Side-chain variants of an antibody Fv against a Comamonas carbonic anhydrase

The starting design was an antibody Fv modelled against a carbonic anhydrase from Comamonas, with both of its chains resting on a surface of helices and loops. All structures and binding outcomes described here were predicted computationally, and none was measured.

Target sequence: MPNLYDSLVEALRAHWKAHDNAYPSCIELTAADLQALNAERKLINDTMNFKQAEGWEDVFHGAKLQVGATSCLVLASGERVPVALVDAVSTS

Starting design: VH: QVQLVQSGAEVKKPGASVKVSCKAFGYTFTSYIIHWVRQAPGQGLEWVGWISGKKGNTNYAQKFQGRVTMTRDTSISTAYMELSRLRSDDTAVYYCARDDTDKDEADIWGQGTMVTVSS VL: DIQMTQSPSSVSASVGDRVTIACRASESIIFGLNWYQQRPGKAPQLLIYAATKLQSGVPSRFSGSGSGTDFTLTINSLQPEDFATYYCQQNFGPTSTFGGGTKLEIK

Predicted complex (target, then binder):
Amino acid sequence: MPNLYDSLVEALRAHWKAHDNAYPSCIELTAADLQALNAERKLINDTMNFKQAEGWEDVFHGAKLQVGATSCLVLASGERVPVALVDAVSTS
Amino acid sequence: QVQLVQSGAEVKKPGASVKVSCKAFGYTFTSYIIHWVRQAPGQGLEWVGWISGKKGNTNYAQKFQGRVTMTRDTSISTAYMELSRLRSDDTAVYYCARDDTDKDEADIWGQGTMVTVSS
Amino acid sequence: DIQMTQSPSSVSASVGDRVTIACRASESIIFGLNWYQQRPGKAPQLLIYAATKLQSGVPSRFSGSGSGTDFTLTINSLQPEDFATYYCQQNFGPTSTFGGGTKLEIK
């Protein structure tokens, strides 16, 4: 079942496929979504004993993370592509 | 027959540059990405970067930024990798590999090109 | 760039054994987790793509499993031709990373 982390990864993959592996201009996430994403990333890296690079909170899969009103990919054109989010009751 | 054929072995001195070619046969060159991967003697595989056959855009591993340039010539279905300011630790076999963007995997590899950097 | 670790770095086994090789990633990978076999003096050959999918022509004794950050290559009933070095690869998005490799040696 997709969660925010997996939904964002799927959105990035769709972007890379559509744009010849180019990065989006940035990833905008609500403050809550950004906090949740980076908490999960920290847990993964701590559990796996990976050292995270300085500034890791601001970059995800090579794309810049920014706080915004909605969670989306921002394309070079300025177009915004929404990121589908996991429902809090999606566990069944 | 789908295959990638690379240029021959090179011996270079430190500070020089090397340009390795990778010619594609049996498929539409502009439909695929070409990766470059190197392997120092007795060591593992190390990704250097890729070039799109279609648009010629590239992305390089951070380690090689500023020293590597990848190009291609679609008229002869050939990709190139040039590495400058060579050091002895650049001694390696350099492979090219085709990446099918639909599968995200390198299914066809060139035979490898040995680049030796020595005084 | 995504970090990949691979374990063990080497393993000794006998023909007929079952061997598992692990690969771990510093970010979740949904797609583009691949496994390669490399015999001495040869280019790598693709075994498994998309974590679990067997490349055409690869014997069914090879299988891949896992998702997210933890992945496993399993070789059932080792054959003499399976003694080689195995690499995982993250090939997801604009960058790629290989694991450090696992050398499988005859006991």

Residues are numbered sequentially along each chain, not by an antibody convention. In CDR-H3, heavy-chain Asp104 formed salt bridges with target Arg13 and Lys17, while CDR-H2 lay along the target loop from Asp20 to Tyr23. In CDR-L1, light-chain Glu27 met target Tyr5, Arg41 and Phe60, and light-chain Ile30 and Phe31 rested on the helix carrying target Val9 and Arg13. CDR-L3 covered target Trp16 and its neighbours, and the light-chain framework reached target Phe50, Lys51 and His61. Each variant was made from, and compared with, the best design so far, called the working design.

Changing light-chain Phe92 to Tyr was predicted to be harmless but no improvement. The phenylalanine, in CDR-L3, lay against target Val9, Arg13, Trp16 and His61, and tyrosine kept all of these except Trp16. Its added hydroxyl found no hydrogen-bond partner on the target, and the working design stayed as it was.

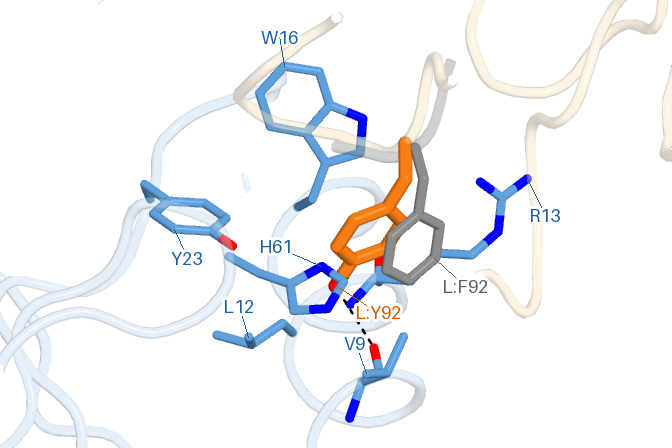
Light-chain Phe92 to Tyr, with the old side chain gray, the new one orange and target residues, including Val9, Arg13, Trp16 and His61, blue. These views use one predicted model apiece and draw its polar contacts as dashes; the text follows the consensus of the predictions, so the two can differ.

Light-chain Pro94 to Gly was expected neither to help nor to hurt, and was not kept. The proline ring in CDR-L3 rested on target Trp16 and Tyr23, whereas glycine only grazed them. The contacts did not explain why giving up this packing cost so little.

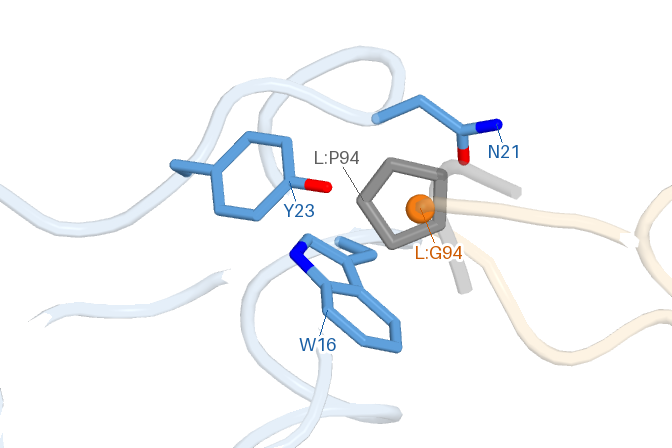
Light-chain Pro94 to Gly, beside target Trp16, Asn21 and Tyr23.

The change of light-chain Glu27 to Arg was predicted to diminish binding sharply, so glutamate stayed. It had formed a hydrogen bond with target Tyr5 and a salt bridge with Arg41, while lying against Phe60. The arginine variant could not be placed reliably on the target, leaving its contacts unknown. A positive charge facing target Arg41 would plausibly turn an attraction into a repulsion.

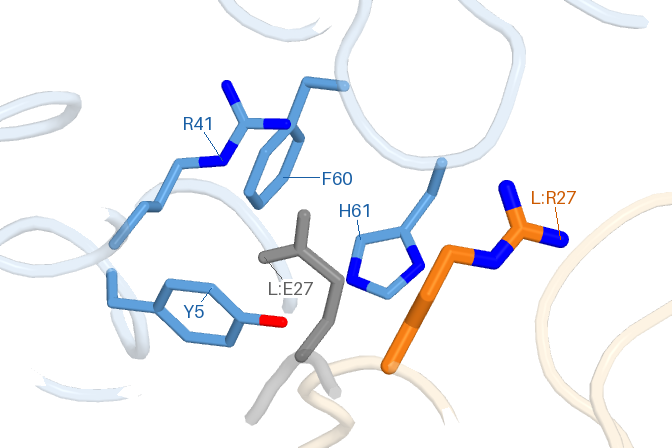
Light-chain Glu27 to Arg, with target Tyr5, Arg41, Phe60 and His61.

Together, heavy-chain Asn59 to Met and Asp104 to Glu were predicted to leave binding about the same, and neither was adopted. In CDR-H2, methionine replaced a hydrogen bond to target Tyr23 with packing on that residue. The longer acid in CDR-H3 kept the salt bridge to target Arg13 but not to Lys17. Light-chain Ile30 also gained contact with target Arg13, while light-chain Phe31 left target Glu10. Keeping the negative charge may have made the pair tolerable, although neither change was examined alone.

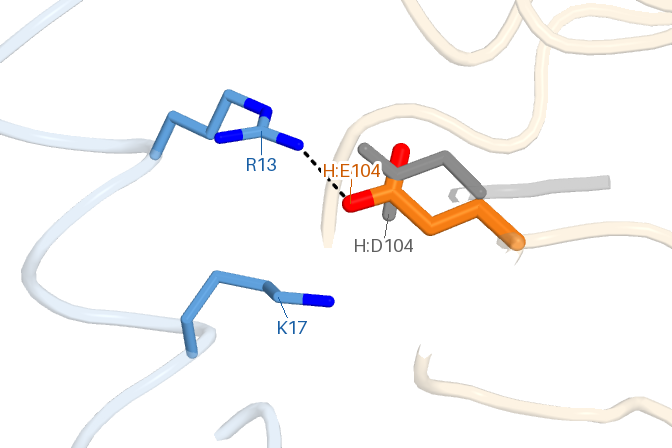
Heavy-chain Asp104 to Glu, with target Arg13 and Lys17.

Heavy-chain Asn57 to Arg was predicted to be helpful and entered the working design. The asparagine in CDR-H2 had made a hydrogen bond to the backbone of target Asp20, and arginine instead lay against Ala22. Its long side chain may have covered this loop better, and its charge may have suited the nearby Asp20, although no salt bridge appeared in this variant.

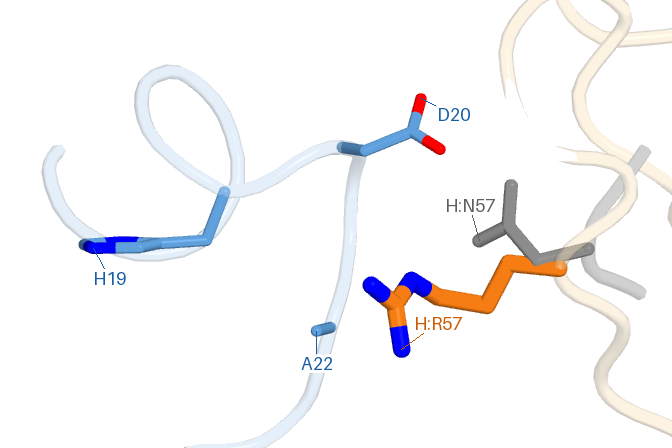
Heavy-chain Asn57 to Arg, near target His19, Asp20 and Ala22.

A variant combining heavy-chain Lys55 to Ser with Glu105 to Ala was predicted to boost binding, and both changes were carried forward. The lysine in CDR-H2 by then only brushed target Asp20, whereas serine formed a hydrogen bond with it. Heavy-chain position 105, in CDR-H3, had no persistent target contact before or after. A short hydroxyl side chain meeting the carboxylate offered a plausible explanation, but the gain could not be assigned to either change alone.

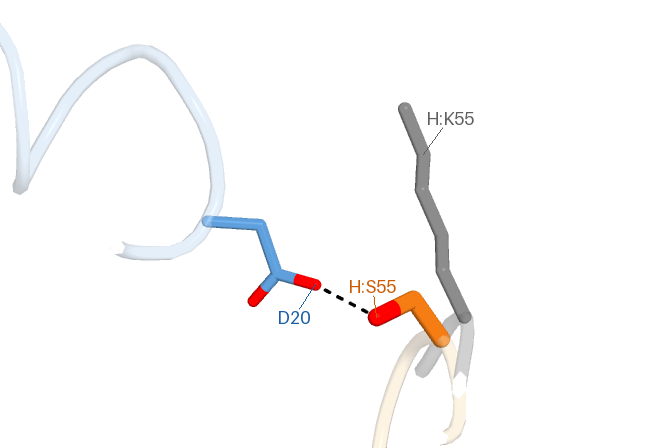
Heavy-chain Lys55 to Ser, beside target Asp20.

Changing heavy-chain Asp102 to Asn was expected to make little difference, and the aspartate was retained. This CDR-H3 residue had only skimmed target Arg13, and asparagine made no lasting contact. Elsewhere, light-chain Thr69 lost its packing against target Ile44. An acid so loosely engaged with the target apparently contributed little.

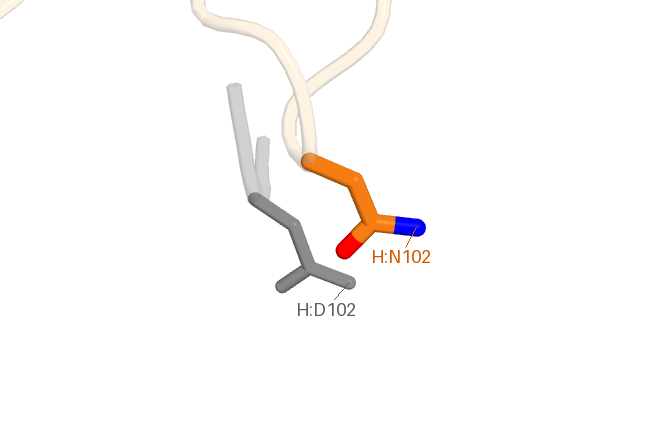
Heavy-chain Asp102 to Asn, with no target residue close enough to be drawn.

Light-chain Phe92 to Ser was expected to help, and it became part of the working design. In place of the ring's packing on target Val9, Arg13, Trp16 and His61, serine made only glancing contact with Trp16 and His61. Light-chain Phe31 gained contact with target Trp16 and lost it with Glu10, and light-chain Ile2 left target His61. Removing a bulky ring may have let Phe31 settle against the tryptophan, an opening that the similarly large tyrosine would not have offered.

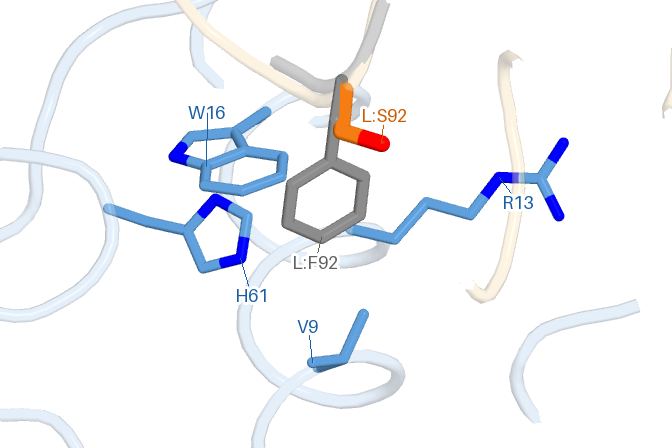
Light-chain Phe92 to Ser, among target Val9, Arg13, Trp16 and His61.

The change of heavy-chain Asp104 to Asn was predicted to be harmful and was set aside. The salt bridges to target Arg13 and Lys17 gave way to a faint contact with Arg13, and the backbone hydrogen bond from heavy-chain Thr101 to target Lys17 disappeared. A new bond from heavy-chain Arg57 to the backbone of target Asp20 did not compensate. Because asparagine is nearly the same size as aspartate, the result pointed to charge as the important property.

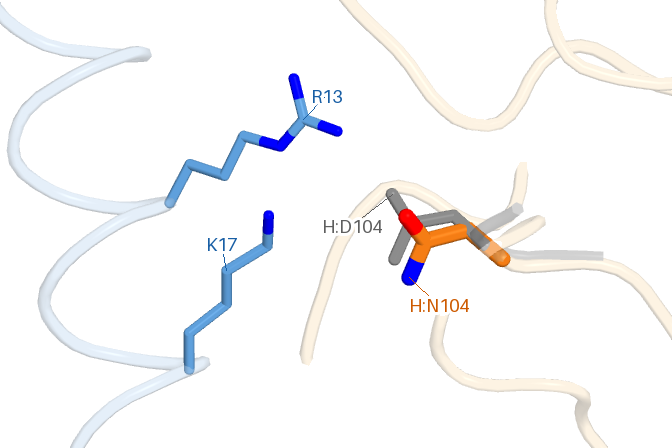
Heavy-chain Asp104 to Asn, facing target Arg13 and Lys17.

Light-chain Glu27 to Tyr was expected to hurt badly and was not adopted. The ring lay against target Tyr5 and Arg41, but without glutamate's hydrogen bond, salt bridge or contact with Phe60. Backbone hydrogen bonds from light-chain Ser26 to target Asn45 and from light-chain Gly93 to target Asn21 were also lost. Although heavy-chain Arg57 and light-chain Ile2 and Ile30 gained contacts, aromatic packing seemed a poor substitute for the polar network.

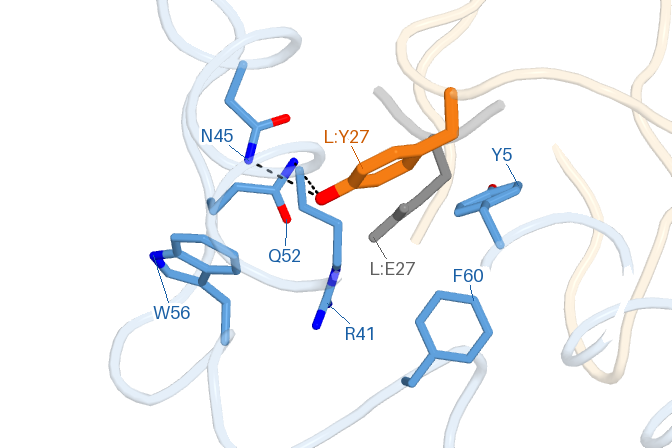
Light-chain Glu27 to Tyr, with target residues including Tyr5, Arg41, Asn45 and Phe60.

With light-chain Glu27 changed to Val, binding was predicted to diminish greatly, and the working design again kept glutamate. The short, nonpolar valine scarcely reached target Tyr5 and Ile44, and the same backbone bonds from light-chain Ser26 and Gly93 were lost, though light-chain Ile30 gained contact with target Asp6. Basic, aromatic and aliphatic replacements had all fared poorly, suggesting that this site needed an acid able to engage target Tyr5 and Arg41 together.

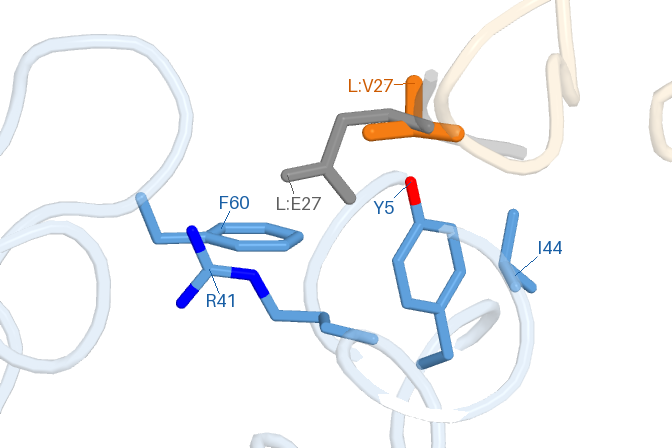
Light-chain Glu27 to Val, near target Tyr5, Arg41, Ile44 and Phe60.

Heavy-chain Ser55 to Arg was predicted to diminish binding, so serine remained. Arginine leaned on target Asp20 without keeping serine's hydrogen bond or forming a salt bridge. Heavy-chain Lys54 and Arg57 also came against that aspartate, while light-chain Gly93 lost its backbone bond to target Asn21. As the earlier lysine had also suggested, a well-placed short donor seemed to suit this position better than a long, positively charged side chain.

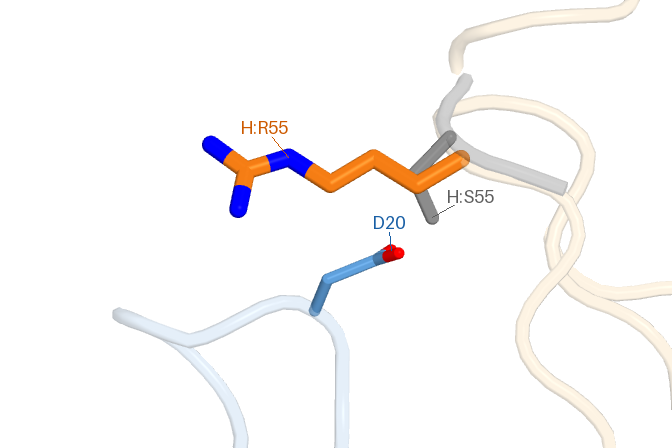
Heavy-chain Ser55 to Arg, next to target Asp20.

The pairing of heavy-chain Ser52 to Asn with Thr101 to Val was predicted to be very harmful, and both were discarded. In CDR-H2, position 52 switched its hydrogen bond from target Asp20 to Asn21, and heavy-chain Ser55 lost its own bond to Asp20. In CDR-H3, valine preserved the backbone bond to target Lys17. Heavy-chain Trp50 gained contact with target Trp16 as light-chain Phe31 lost it, heavy-chain Arg57 bonded to the backbone of target Asp20, and light-chain Gly93 released target Asn21. Disruption of the serine bonds to Asp20 was a plausible cause, but an effect of the valine could not be excluded.

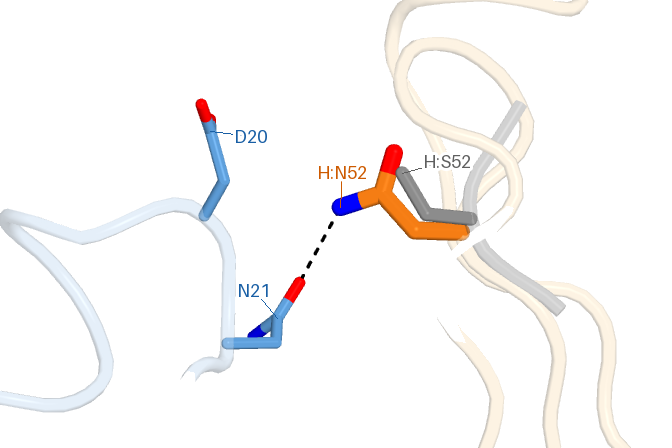
Heavy-chain Ser52 to Asn, with target Asp20 and Asn21.

Changing light-chain Ser28 to Tyr was predicted to boost binding, and the tyrosine was carried forward. This CDR-L1 position kept its backbone hydrogen bond and packing with target Tyr5. The ring additionally reached target Glu40 and Ile44 and formed a hydrogen bond with Glu40. Tyrosine probably suited this mixed helical surface by offering both a nonpolar face and a polar tip.

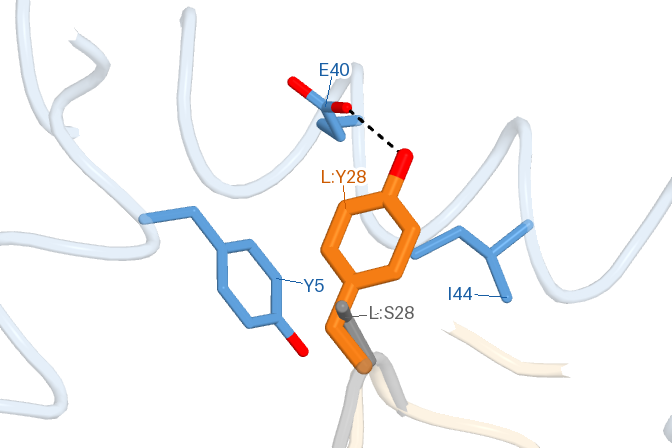
Light-chain Ser28 to Tyr, beside target Tyr5, Glu40 and Ile44.

Heavy-chain Asp104 to His was expected to hurt severely and was not kept. Histidine made only marginal contact with target Arg13, and the salt bridges vanished. Heavy-chain Thr101 lost its backbone bond to target Lys17 and light-chain Phe31 left target Val9, although heavy-chain Arg57 gained a salt bridge with target Asp20. A larger, mostly neutral ring apparently could not replace the acid between these basic residues.

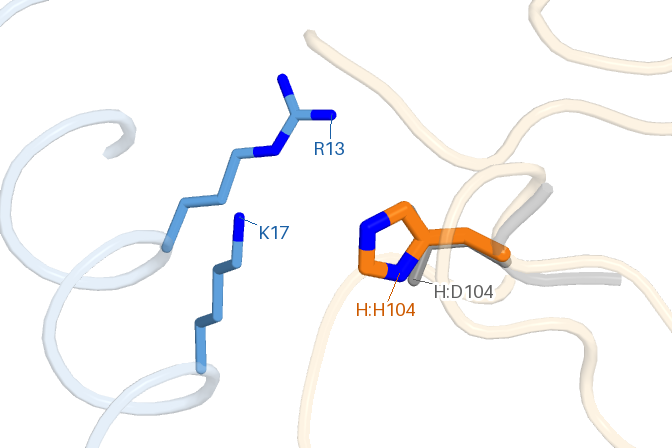
Heavy-chain Asp104 to His, near target Arg13 and Lys17.

Light-chain Tyr28 to Ser, made together with light-chain Pro94 to Ala, was predicted to be strongly harmful, and the working design was unchanged. Serine held on to target Tyr5 but gave up Glu40 and Ile44. Alanine still rested on target Trp16 and Tyr23, and light-chain Ile2 and Ser92 gained contact with target His61 and Trp16, respectively. Undoing the tyrosine probably explained part of the decline. Losing proline's rigidity may have added to it, but alanine was not examined alone, and glycine had been tolerated there in the starting design.

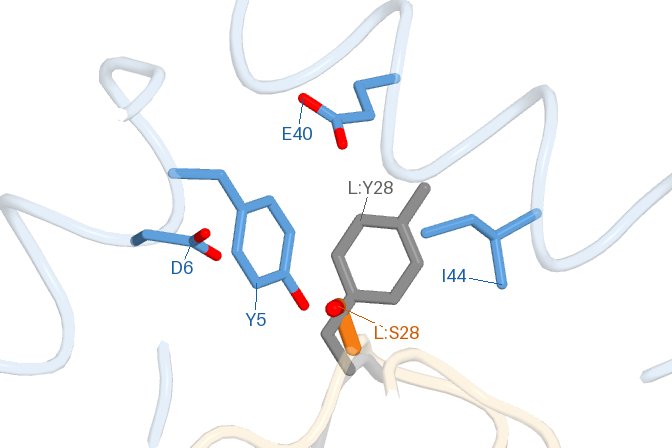
Light-chain Tyr28 to Ser, with target Tyr5, Asp6, Glu40 and Ile44.

The change of heavy-chain Asp104 to Tyr was predicted to diminish binding steeply, and aspartate was retained. Tyrosine only grazed target Arg13 and Lys17, with no salt bridges. As with histidine, heavy-chain Thr101 lost its bond to target Lys17 and light-chain Phe31 lost contact with target Val9. Both rings fared worse than asparagine had, suggesting that bulk added to the cost of removing the charge.

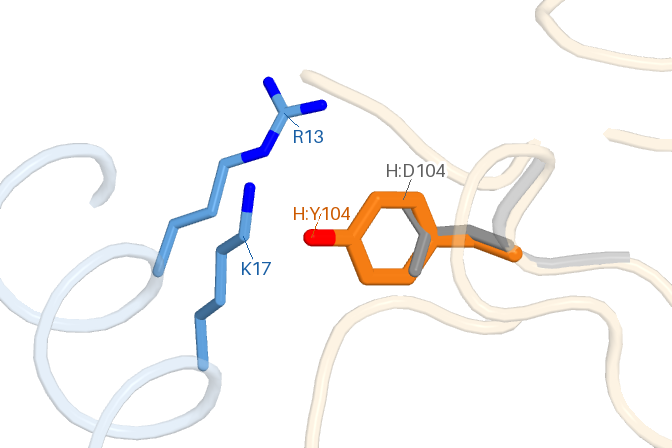
Heavy-chain Asp104 to Tyr, beside target Arg13 and Lys17.

The best design overall carried heavy-chain Lys55 to Ser, Asn57 to Arg and Glu105 to Ala, with light-chain Ser28 to Tyr and Phe92 to Ser. It was predicted to bind far better than the starting design, and its interface was modelled with confidence.

Final design: VH: QVQLVQSGAEVKKPGASVKVSCKAFGYTFTSYIIHWVRQAPGQGLEWVGWISGKSGRTNYAQKFQGRVTMTRDTSISTAYMELSRLRSDDTAVYYCARDDTDKDAADIWGQGTMVTVSS VL: DIQMTQSPSSVSASVGDRVTIACRASEYIIFGLNWYQQRPGKAPQLLIYAATKLQSGVPSRFSGSGSGTDFTLTINSLQPEDFATYYCQQNSGPTSTFGGGTKLEIK

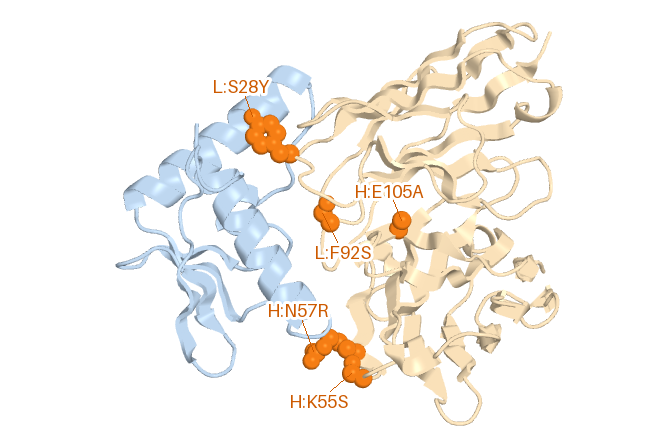
The whole final complex, with the target pale blue, the binder pale orange and the side chains that differ from the start shown as orange spheres.

Overall, the predictions favored a binder with acids facing the target's basic residues: glutamate at light-chain 27 for target Arg41 and Tyr5, and aspartate at heavy-chain 104 for target Arg13 and Lys17. Glutamate was tolerated at the latter position in a paired change. Along the target's Asp20 loop, they favored short hydrogen-bond donors at heavy-chain 52 and 55, though the evidence for 52 came only from a paired change, and arginine at heavy-chain 57 over target Ala22. Aromatic bulk suited light-chain 28, where tyrosine reached target Glu40 and Ile44, whereas a small serine suited light-chain 92, with light-chain Phe31 and Pro94 covering target Trp16. The predictions argued against neutralizing either key acid, reversing the charge at light-chain 27, placing a ring at heavy-chain 104, or putting a long basic side chain at heavy-chain 55 merely because a target acid lay nearby.